Mutating an antibody Fv against a bacterial chemoreceptor zinc-binding domain-containing protein

Target, a bacterial chemoreceptor zinc-binding domain-containing protein: MDFDEAIKAHSAWKMKLSKYLKKPDGSLKASEIQVDNKCALGQWIYGEGAKHSSHAEFTTLKAEHARFHKAAAQVVQKADSGQDTSEETSLGAKSEFASASSSVVSAIMAIRRKAQ

Starting Fv, with VH and VL each numbered sequentially: VH: EVQLVESGGGLVQPGGSLRLSCAASGFTFSNSWMNWVRQAPGKGLEWVGEILTKKNGYTTHYAESVKGRFTISRDDSKNSLYLQMNSLKTEDTAVYYCARFQFFFFDDSYGGLDSAPWGQGTTVTVSS VL: DIVMTQTPLSLSVTPGQPASISCKSSQSLHYPALGNLLNWVLQKPGQSPQRLIYEGSYRYSGVPDRFSGSGSGTDFTLKISRVEAEDVGVYYCMQILGLPTFGQGTKLEIK

Predicted starting complex, target first:
Amino acid sequence: MDFDEAIKAHSAWKMKLSKYLKKPDGSLKASEIQVDNKCALGQWIYGEGAKHSSHAEFTTLKAEHARFHKAAAQVVQKADSGQDTSEETSLGAKSEFASASSSVVSAIMAIRRKAQ
Amino acid sequence: EVQLVESGGGLVQPGGSLRLSCAASGFTFSNSWMNWVRQAPGKGLEWVGEILTKKNGYTTHYAESVKGRFTISRDDSKNSLYLQMNSLKTEDTAVYYCARFQFFFFDDSYGGLDSAPWGQGTTVTVSS
Amino acid sequence: DIVMTQTPLSLSVTPGQPASISCKSSQSLHYPALGNLLNWVLQKPGQSPQRLIYEGSYRYSGVPDRFSGSGSGTDFTLKISRVEAEDVGVYYCMQILGLPTFGQGTKLEIK
């Protein structure tokens, strides 16, 4: 998987989450969301991508991806309890979810900068 | 409020050196990629370089026209961005701006952008 | 580097009439969930640049709704539905997919 495919895979996952948060239907489980090695990007990070483990940009990606999954699980729990999650997920929000979301993108784009 | 304020410009001879500063406020500077952009008199905007965050290794990239002569650094504890300019040429005469370019995702129309406006810039004149 | 090409380079418009500025990139600027990594910036006479549009089509806060951005991939357009005197200046497109680059600028004047 190249890094362009990595951001596509992560973006597809985020779109699924965004739809869920607007209309929770029980199809996502917070305990499963919290795990960072099941999505396509996570499978790459803990699999083939681990050959890059000596690079600071990869270490950052791995850490921020794990943090994003933890924050996403918390937002899913909040949505499943019937609470509004728009403050955590809005553009410019200062929540842990918003910070982690931004950091994953920043890490992917930083690695992409290095590869070019 | 979100602000970027450039300083340190002035008149310098060709071959000389100058250090520009940019003070940031109103946003989490340490999580932001930062950029320098310049504008020569009567000309368009030209990107000079970038510095990434500590988490991204403080990696820097430069436009070819300044590579090897200019160095970007940052001090996250002071919310400050710096541009060290060495071996200055008359072609480096410009107004210099610091800028924050943001990536947005996971937002389908929420309001409230925490985007830094452009500052007023600082003028560098390289002339004998 | 991603090359950004603007047309026209200058434009003279009667007040109240529409204006249209084209920006073309040497490669696609679209990324899933990040959108089109294309911004529009206005520099009014004697002023520093000011942000107008991000991700090809979204207005920054405080930007009048007569400004609209459209396009995707490599072809982008900034439109002003009814040009006002305060809209005079130079318009730049810029991309942030790669190392940032600007178009040459389009000077808008009132005739």

All structures and effects here are computed rather than measured, with each outcome drawn from a comparison of predicted interfaces.

1. With the starting design as the reference, what does E50M in CDR-H2 of VH do? Result: The mutation is predicted to be very harmful, and the reference stays. VH Glu50 lies against target Arg113 and forms a salt bridge with it. Methionine has a similar reach but no charge, and the variant cannot be placed reliably on the target. The likely cause is that Arg113 loses its negative partner.

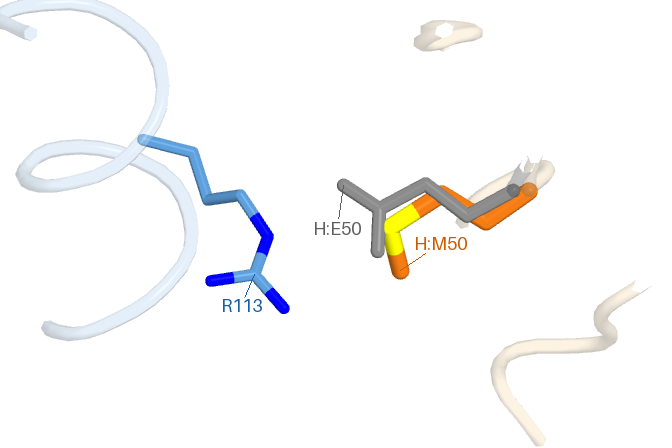
VH E50M beside target Arg113, with the variant laid onto the reference pose, the old side chain gray, the new one orange and the target blue. Each close-up shows one of several predicted models, with close polar atoms joined by dashes; the text counts only contacts that most of the models share.

2. How does K55S/Y31R fare, with the first mutation in CDR-H2 of VH and the second in CDR-L1 of VL? Result: The pair is predicted to be strongly harmful and is dropped. In the reference, VH Lys55 forms a salt bridge with target Glu64, while VL Tyr31 hydrogen-bonds to target Asp4 and rests against Ile7 and Arg112. No dependable binding arrangement emerges for the variant. Serine cannot keep the salt bridge, and arginine may be repelled by target Arg112, but this round cannot separate the effects.

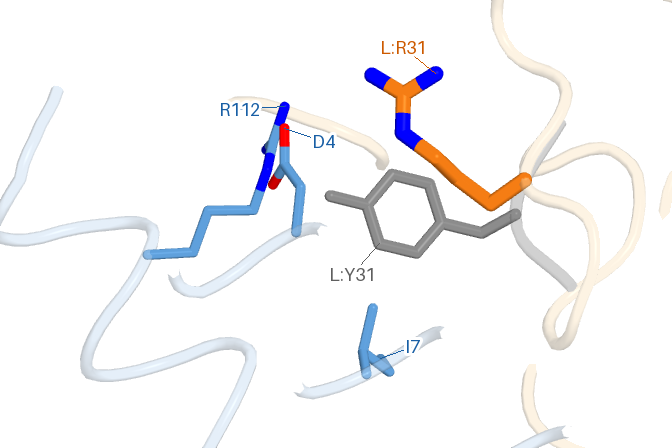
VL Y31R laid onto the reference pose, with target Asp4, Ile7 and Arg112.

3. What follows from Y110G in CDR-H3 of VH? Result: It is predicted to be helpful, and the variant becomes the reference. VH Tyr110 leans on target Ser90, whereas the glycine has no stable contact. Elsewhere, VH Phe105 reaches target His10, and both it and VL Ala33 gain backbone hydrogen bonds with target Lys14. VH Trp33 and VH Asn56 lose their hydrogen bonds to target Ser106. Removing the ring and loosening the backbone may let the loops settle more favorably.

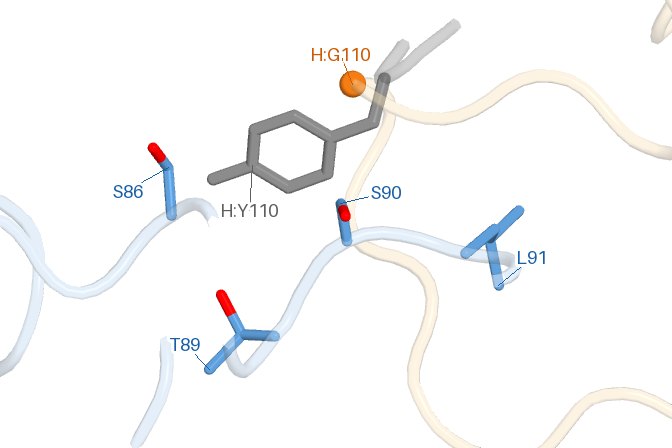
VH Y110G with target Ser86, Thr89, Ser90 and Leu91.

4. What is the effect of F103Y, also in CDR-H3 of VH? Result: The added hydroxyl is predicted to be very harmful, so it is not kept. VH Phe103 covers the hydrophobic target residues Val105 and Met109. Tyrosine keeps Met109 and hydrogen-bonds to target Arg113, but leaves Val105. VH Phe105 also loses its new contact with target His10 and its backbone bond with Lys14. The polar tip probably shifts the ring and its loop, costing more than the new hydrogen bond returns.

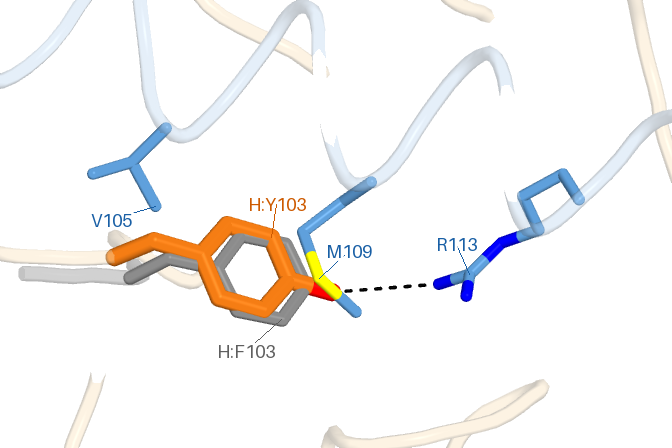
VH F103Y with target Val105, Met109 and Arg113.

5. What happens with E50W/L99W, in CDR-H2 of VH and CDR-L3 of VL respectively? Result: Together they are predicted to be severely harmful, and the reference stands. VH Glu50 and VL Leu99 both flank target Arg113, and with tryptophans in their place the modelled complex is too uncertain to read. Crowding may contribute. As in round 1, the acid that pairs with Arg113 is gone, which could be enough by itself.

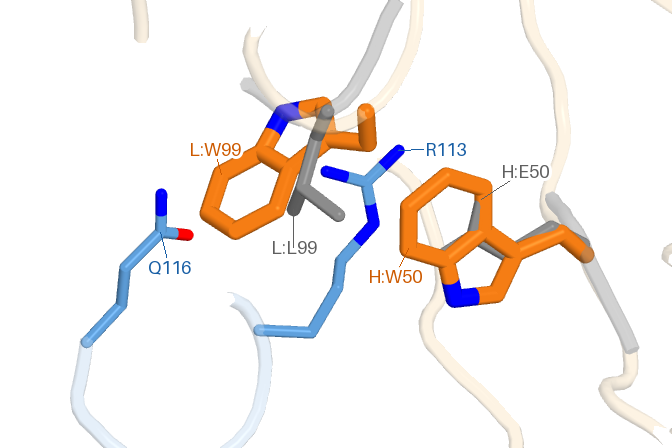
VH E50W and VL L99W laid onto the reference pose, with target Arg113 and Gln116.

6. How does the design respond to F105P in CDR-H3 of VH? Result: Proline is predicted to be harmful here and is set aside. VH Phe105 sits among target His10, Lys14, Phe68, Ser101, Val104 and Val105, whereas proline only grazes target Leu91. The hydrogen bonds to target Ser106 return, but VH Phe103 leaves target Val105 and VH Lys55 loses its salt bridge. Giving up such a broad aromatic contact is the simplest explanation.

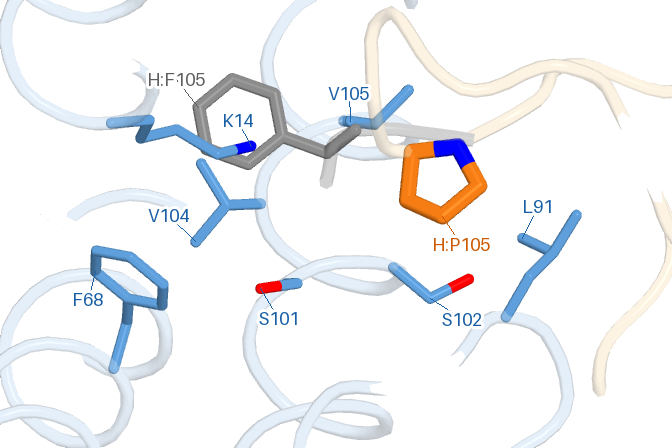
VH F105P with target Lys14, Phe68, Leu91, Ser101, Ser102, Val104 and Val105.

7. What does L97V in CDR-L3 of VL do? Result: Although conservative, the mutation is predicted to be very harmful, and leucine stays. VL Leu97 lies along target Arg112 and makes backbone hydrogen bonds to Arg112 and Arg113. Valine retains only the bond to Arg112. Nearby, VL Tyr31 gains a hydrogen bond to target Arg112 but no longer fits closely against it or Met109. The shorter, beta-branched side chain seems to unsettle both VL loops.

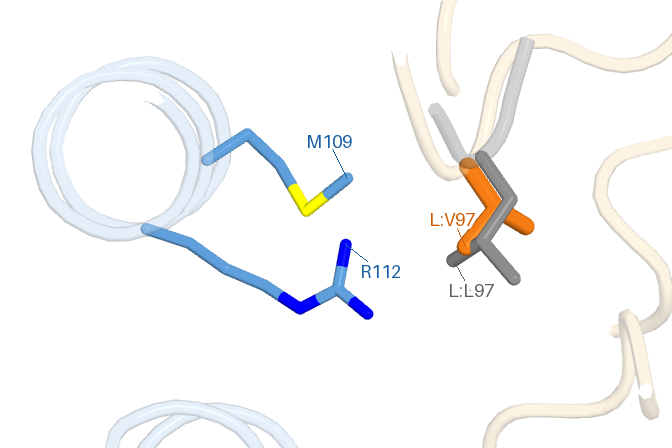
VL L97V with target Met109 and Arg112.

8. What comes of N56L/F103P, in CDR-H2 and CDR-H3 of VH? Result: The pair is predicted to be helpful, and both mutations join the reference. VH Asn56 touches only target Ala110, while leucine also reaches Glu57, Thr60 and Ala107. VH Pro103 keeps target Met109 but gives up Val105. The binder shifts, bringing VH Phe104 onto target Val105 and Ser106 and restoring the VH Trp33 hydrogen bond to Ser106, although the VH Lys55 salt bridge is lost. Wider nonpolar contact and a rearranged CDR-H3 are both plausible causes, so neither mutation can take the credit alone.

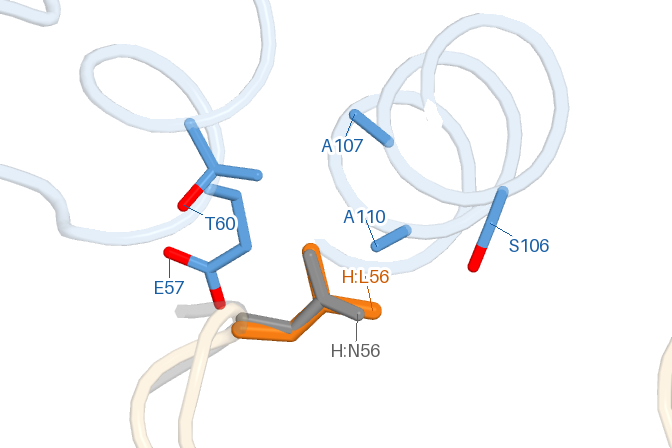
VH N56L with target Glu57, Thr60, Ser106, Ala107 and Ala110.

9. How does Y31M/A33G in CDR-L1 of VL compare? Result: It is predicted to be harmless, with no clear gain, so the reference is unchanged. VL Met31 lacks the tyrosine's hydrogen bond to target Asp4 but still contacts Asp4, Ile7, Met109 and Arg112. VL Ala33 only brushes target Ile7 and Ser11, and glycine still skims Ser11. This suggests that covering the patch matters more than the hydrogen bond does.

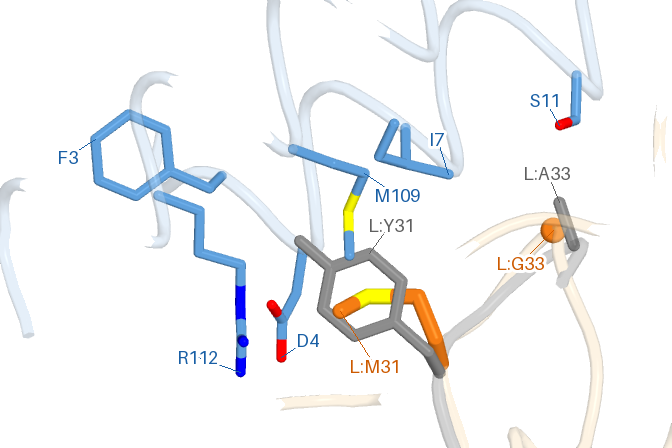
VL Y31M/A33G with target Phe3, Asp4, Ile7, Ser11, Met109 and Arg112.

10. What happens with T59Y/L99D, in CDR-H2 of VH and CDR-L3 of VL respectively? Result: This combination is predicted to be harmful and is not carried forward. VH Thr59 hydrogen-bonds to target Glu57, whereas tyrosine rests against target Lys114. VL Leu99 fits against target Arg113, but aspartate makes only glancing contact with Arg113 and Gln116. Either loss could explain the outcome. Placing an acid near an arginine does not ensure a salt bridge.

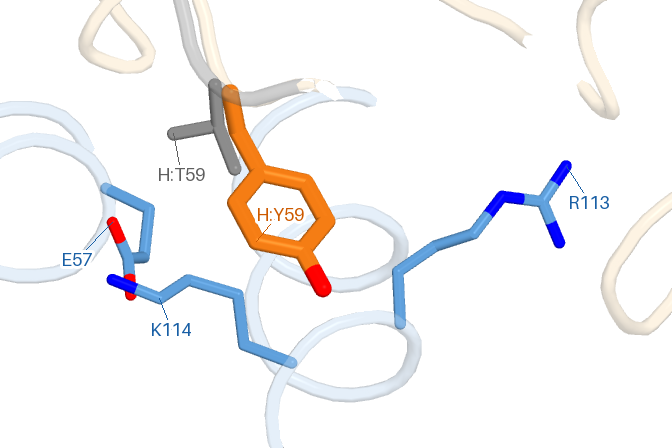
VH T59Y with target Glu57, Arg113 and Lys114.

11. What is the effect of G112K in CDR-H3 of VH? Result: Lysine is predicted to be helpful and enters the reference. Neither VH Gly112 nor its replacement holds a stable contact with the target, so direct contacts do not explain the gain. VH Gly110 does acquire a backbone hydrogen bond to target Ser102, which may reflect an indirect effect on loop shape.

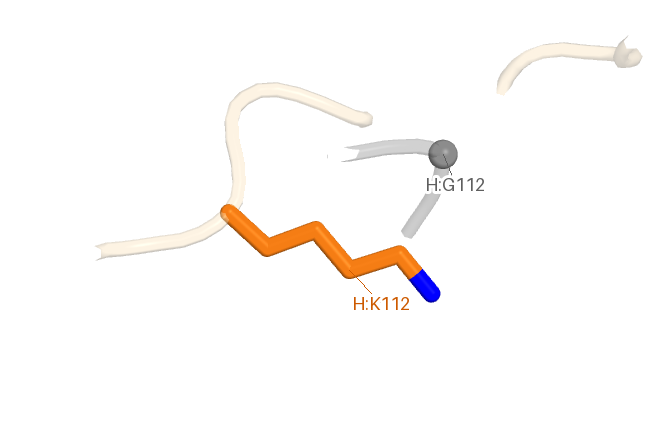
VH G112K, with the old binder laid onto the new pose and no target residue close enough to be drawn.

12. How does G110D/L97F fare, in CDR-H3 of VH and CDR-L3 of VL respectively? Result: The mutations are predicted to be harmful together, and neither is kept. VH Gly110 uses its backbone to hydrogen-bond with target Ser102 and the backbone of target Gly92, while aspartate has no lasting contact. VL Phe97 lies against target Arg112, as leucine does. The contacts point toward the loss of glycine, though the round does not isolate it.

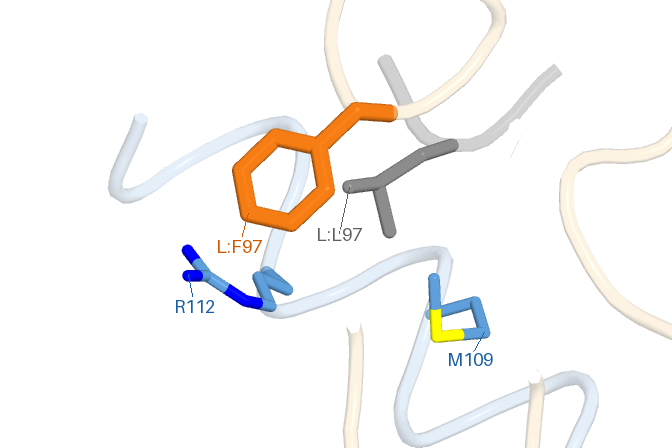
VL L97F with target Met109 and Arg112.

13. What follows from L56I/P100L, in CDR-H2 of VH and CDR-L3 of VL respectively? Result: The reference holds, as the pair is predicted to be very harmful. VH Ile56 keeps target Glu57, Thr60 and Ala110 but misses Ala107. VL Pro100 grazes target Arg113, and leucine there finds no stable contact. The bond from VH Gly110 to target Ser102 also disappears. These modest changes do not fully explain so large an effect. Losing the proline's restraint on CDR-L3 may contribute.

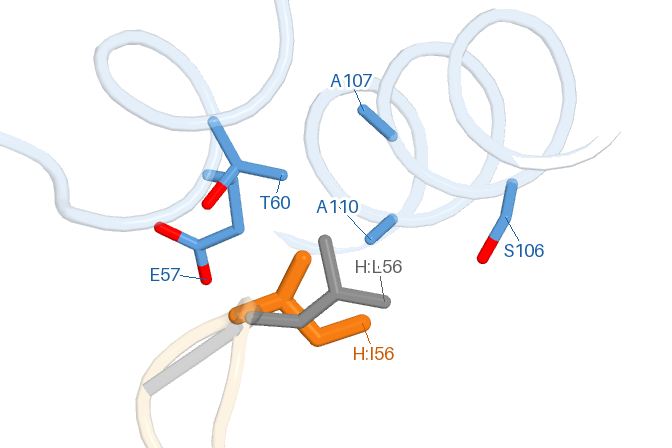
VH L56I with target Glu57, Thr60, Ser106, Ala107 and Ala110.

14. What does W33Y in CDR-H1 of VH do? Result: The smaller ring is predicted to be strongly harmful, and tryptophan remains. VH Trp33 hydrogen-bonds to target Ser106 and spans Met109, Ala110 and Arg113. Tyrosine still contacts this helix and hydrogen-bonds to its backbone, but the binder moves. VH Thr59 loses its bond to target Glu57, and VH Gly110 its bond to target Ser102. New contacts, including one from VH Asn31 to target Ser99, apparently do not compensate, suggesting that the larger ring helps position the binder.

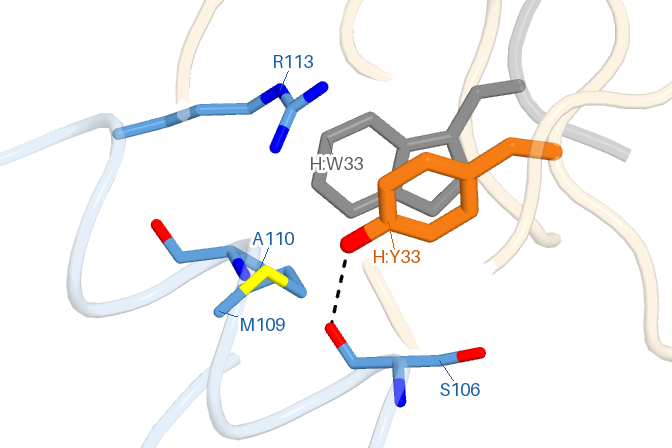
VH W33Y with target Ser106, Met109, Ala110 and Arg113.

The best design carries N56L/F103P/Y110G/G112K in VH and leaves VL unchanged. Its interface is confidently modelled and is predicted to be far better than that of the start.

Final Fv: VH: EVQLVESGGGLVQPGGSLRLSCAASGFTFSNSWMNWVRQAPGKGLEWVGEILTKKLGYTTHYAESVKGRFTISRDDSKNSLYLQMNSLKTEDTAVYYCARFQPFFFDDSGGKLDSAPWGQGTTVTVSS VL: DIVMTQTPLSLSVTPGQPASISCKSSQSLHYPALGNLLNWVLQKPGQSPQRLIYEGSYRYSGVPDRFSGSGSGTDFTLKISRVEAEDVGVYYCMQILGLPTFGQGTKLEIK

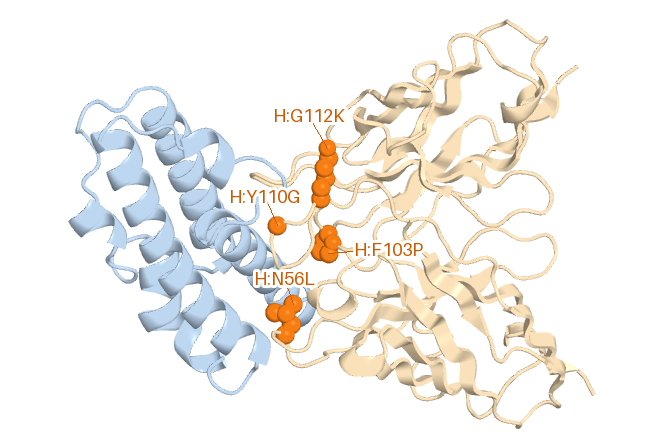
The whole final complex, with the target pale blue, the binder pale orange and the side chains that differ from the start as orange spheres.

The predictions favor a binder that covers the target helix from Ser102 to Arg113. Around target Arg113, they favor an acid at VH 50 and tryptophan at VH 33, with leucine at VL 99 supported only by paired mutations. Beside target Arg112, they prefer leucine to valine at VL 97. VL 31 appears to need a sizeable uncharged side chain over target Ile7 and Met109, and either tyrosine or methionine serves.

Target Val105 and Met109 are best given nonpolar cover, here from VH Phe104 and VL Leu34, with VH Pro103 adding to it at Met109. That proline is favored together with VH Leu56, which reaches target Ala107 and Ala110. In CDR-H3, the predictions also favor glycine at VH 110 and lysine at VH 112, probably for loop shape. They prefer phenylalanine to proline at VH 105, although that comparison precedes the shift in round 8.

The changes to avoid are removing the charge partner of target Arg113, shrinking VH Trp33 or VL Leu97, and trading close nonpolar contact for an extra hydrogen bond. Even chemically similar replacements can be predicted to be very harmful along this helix.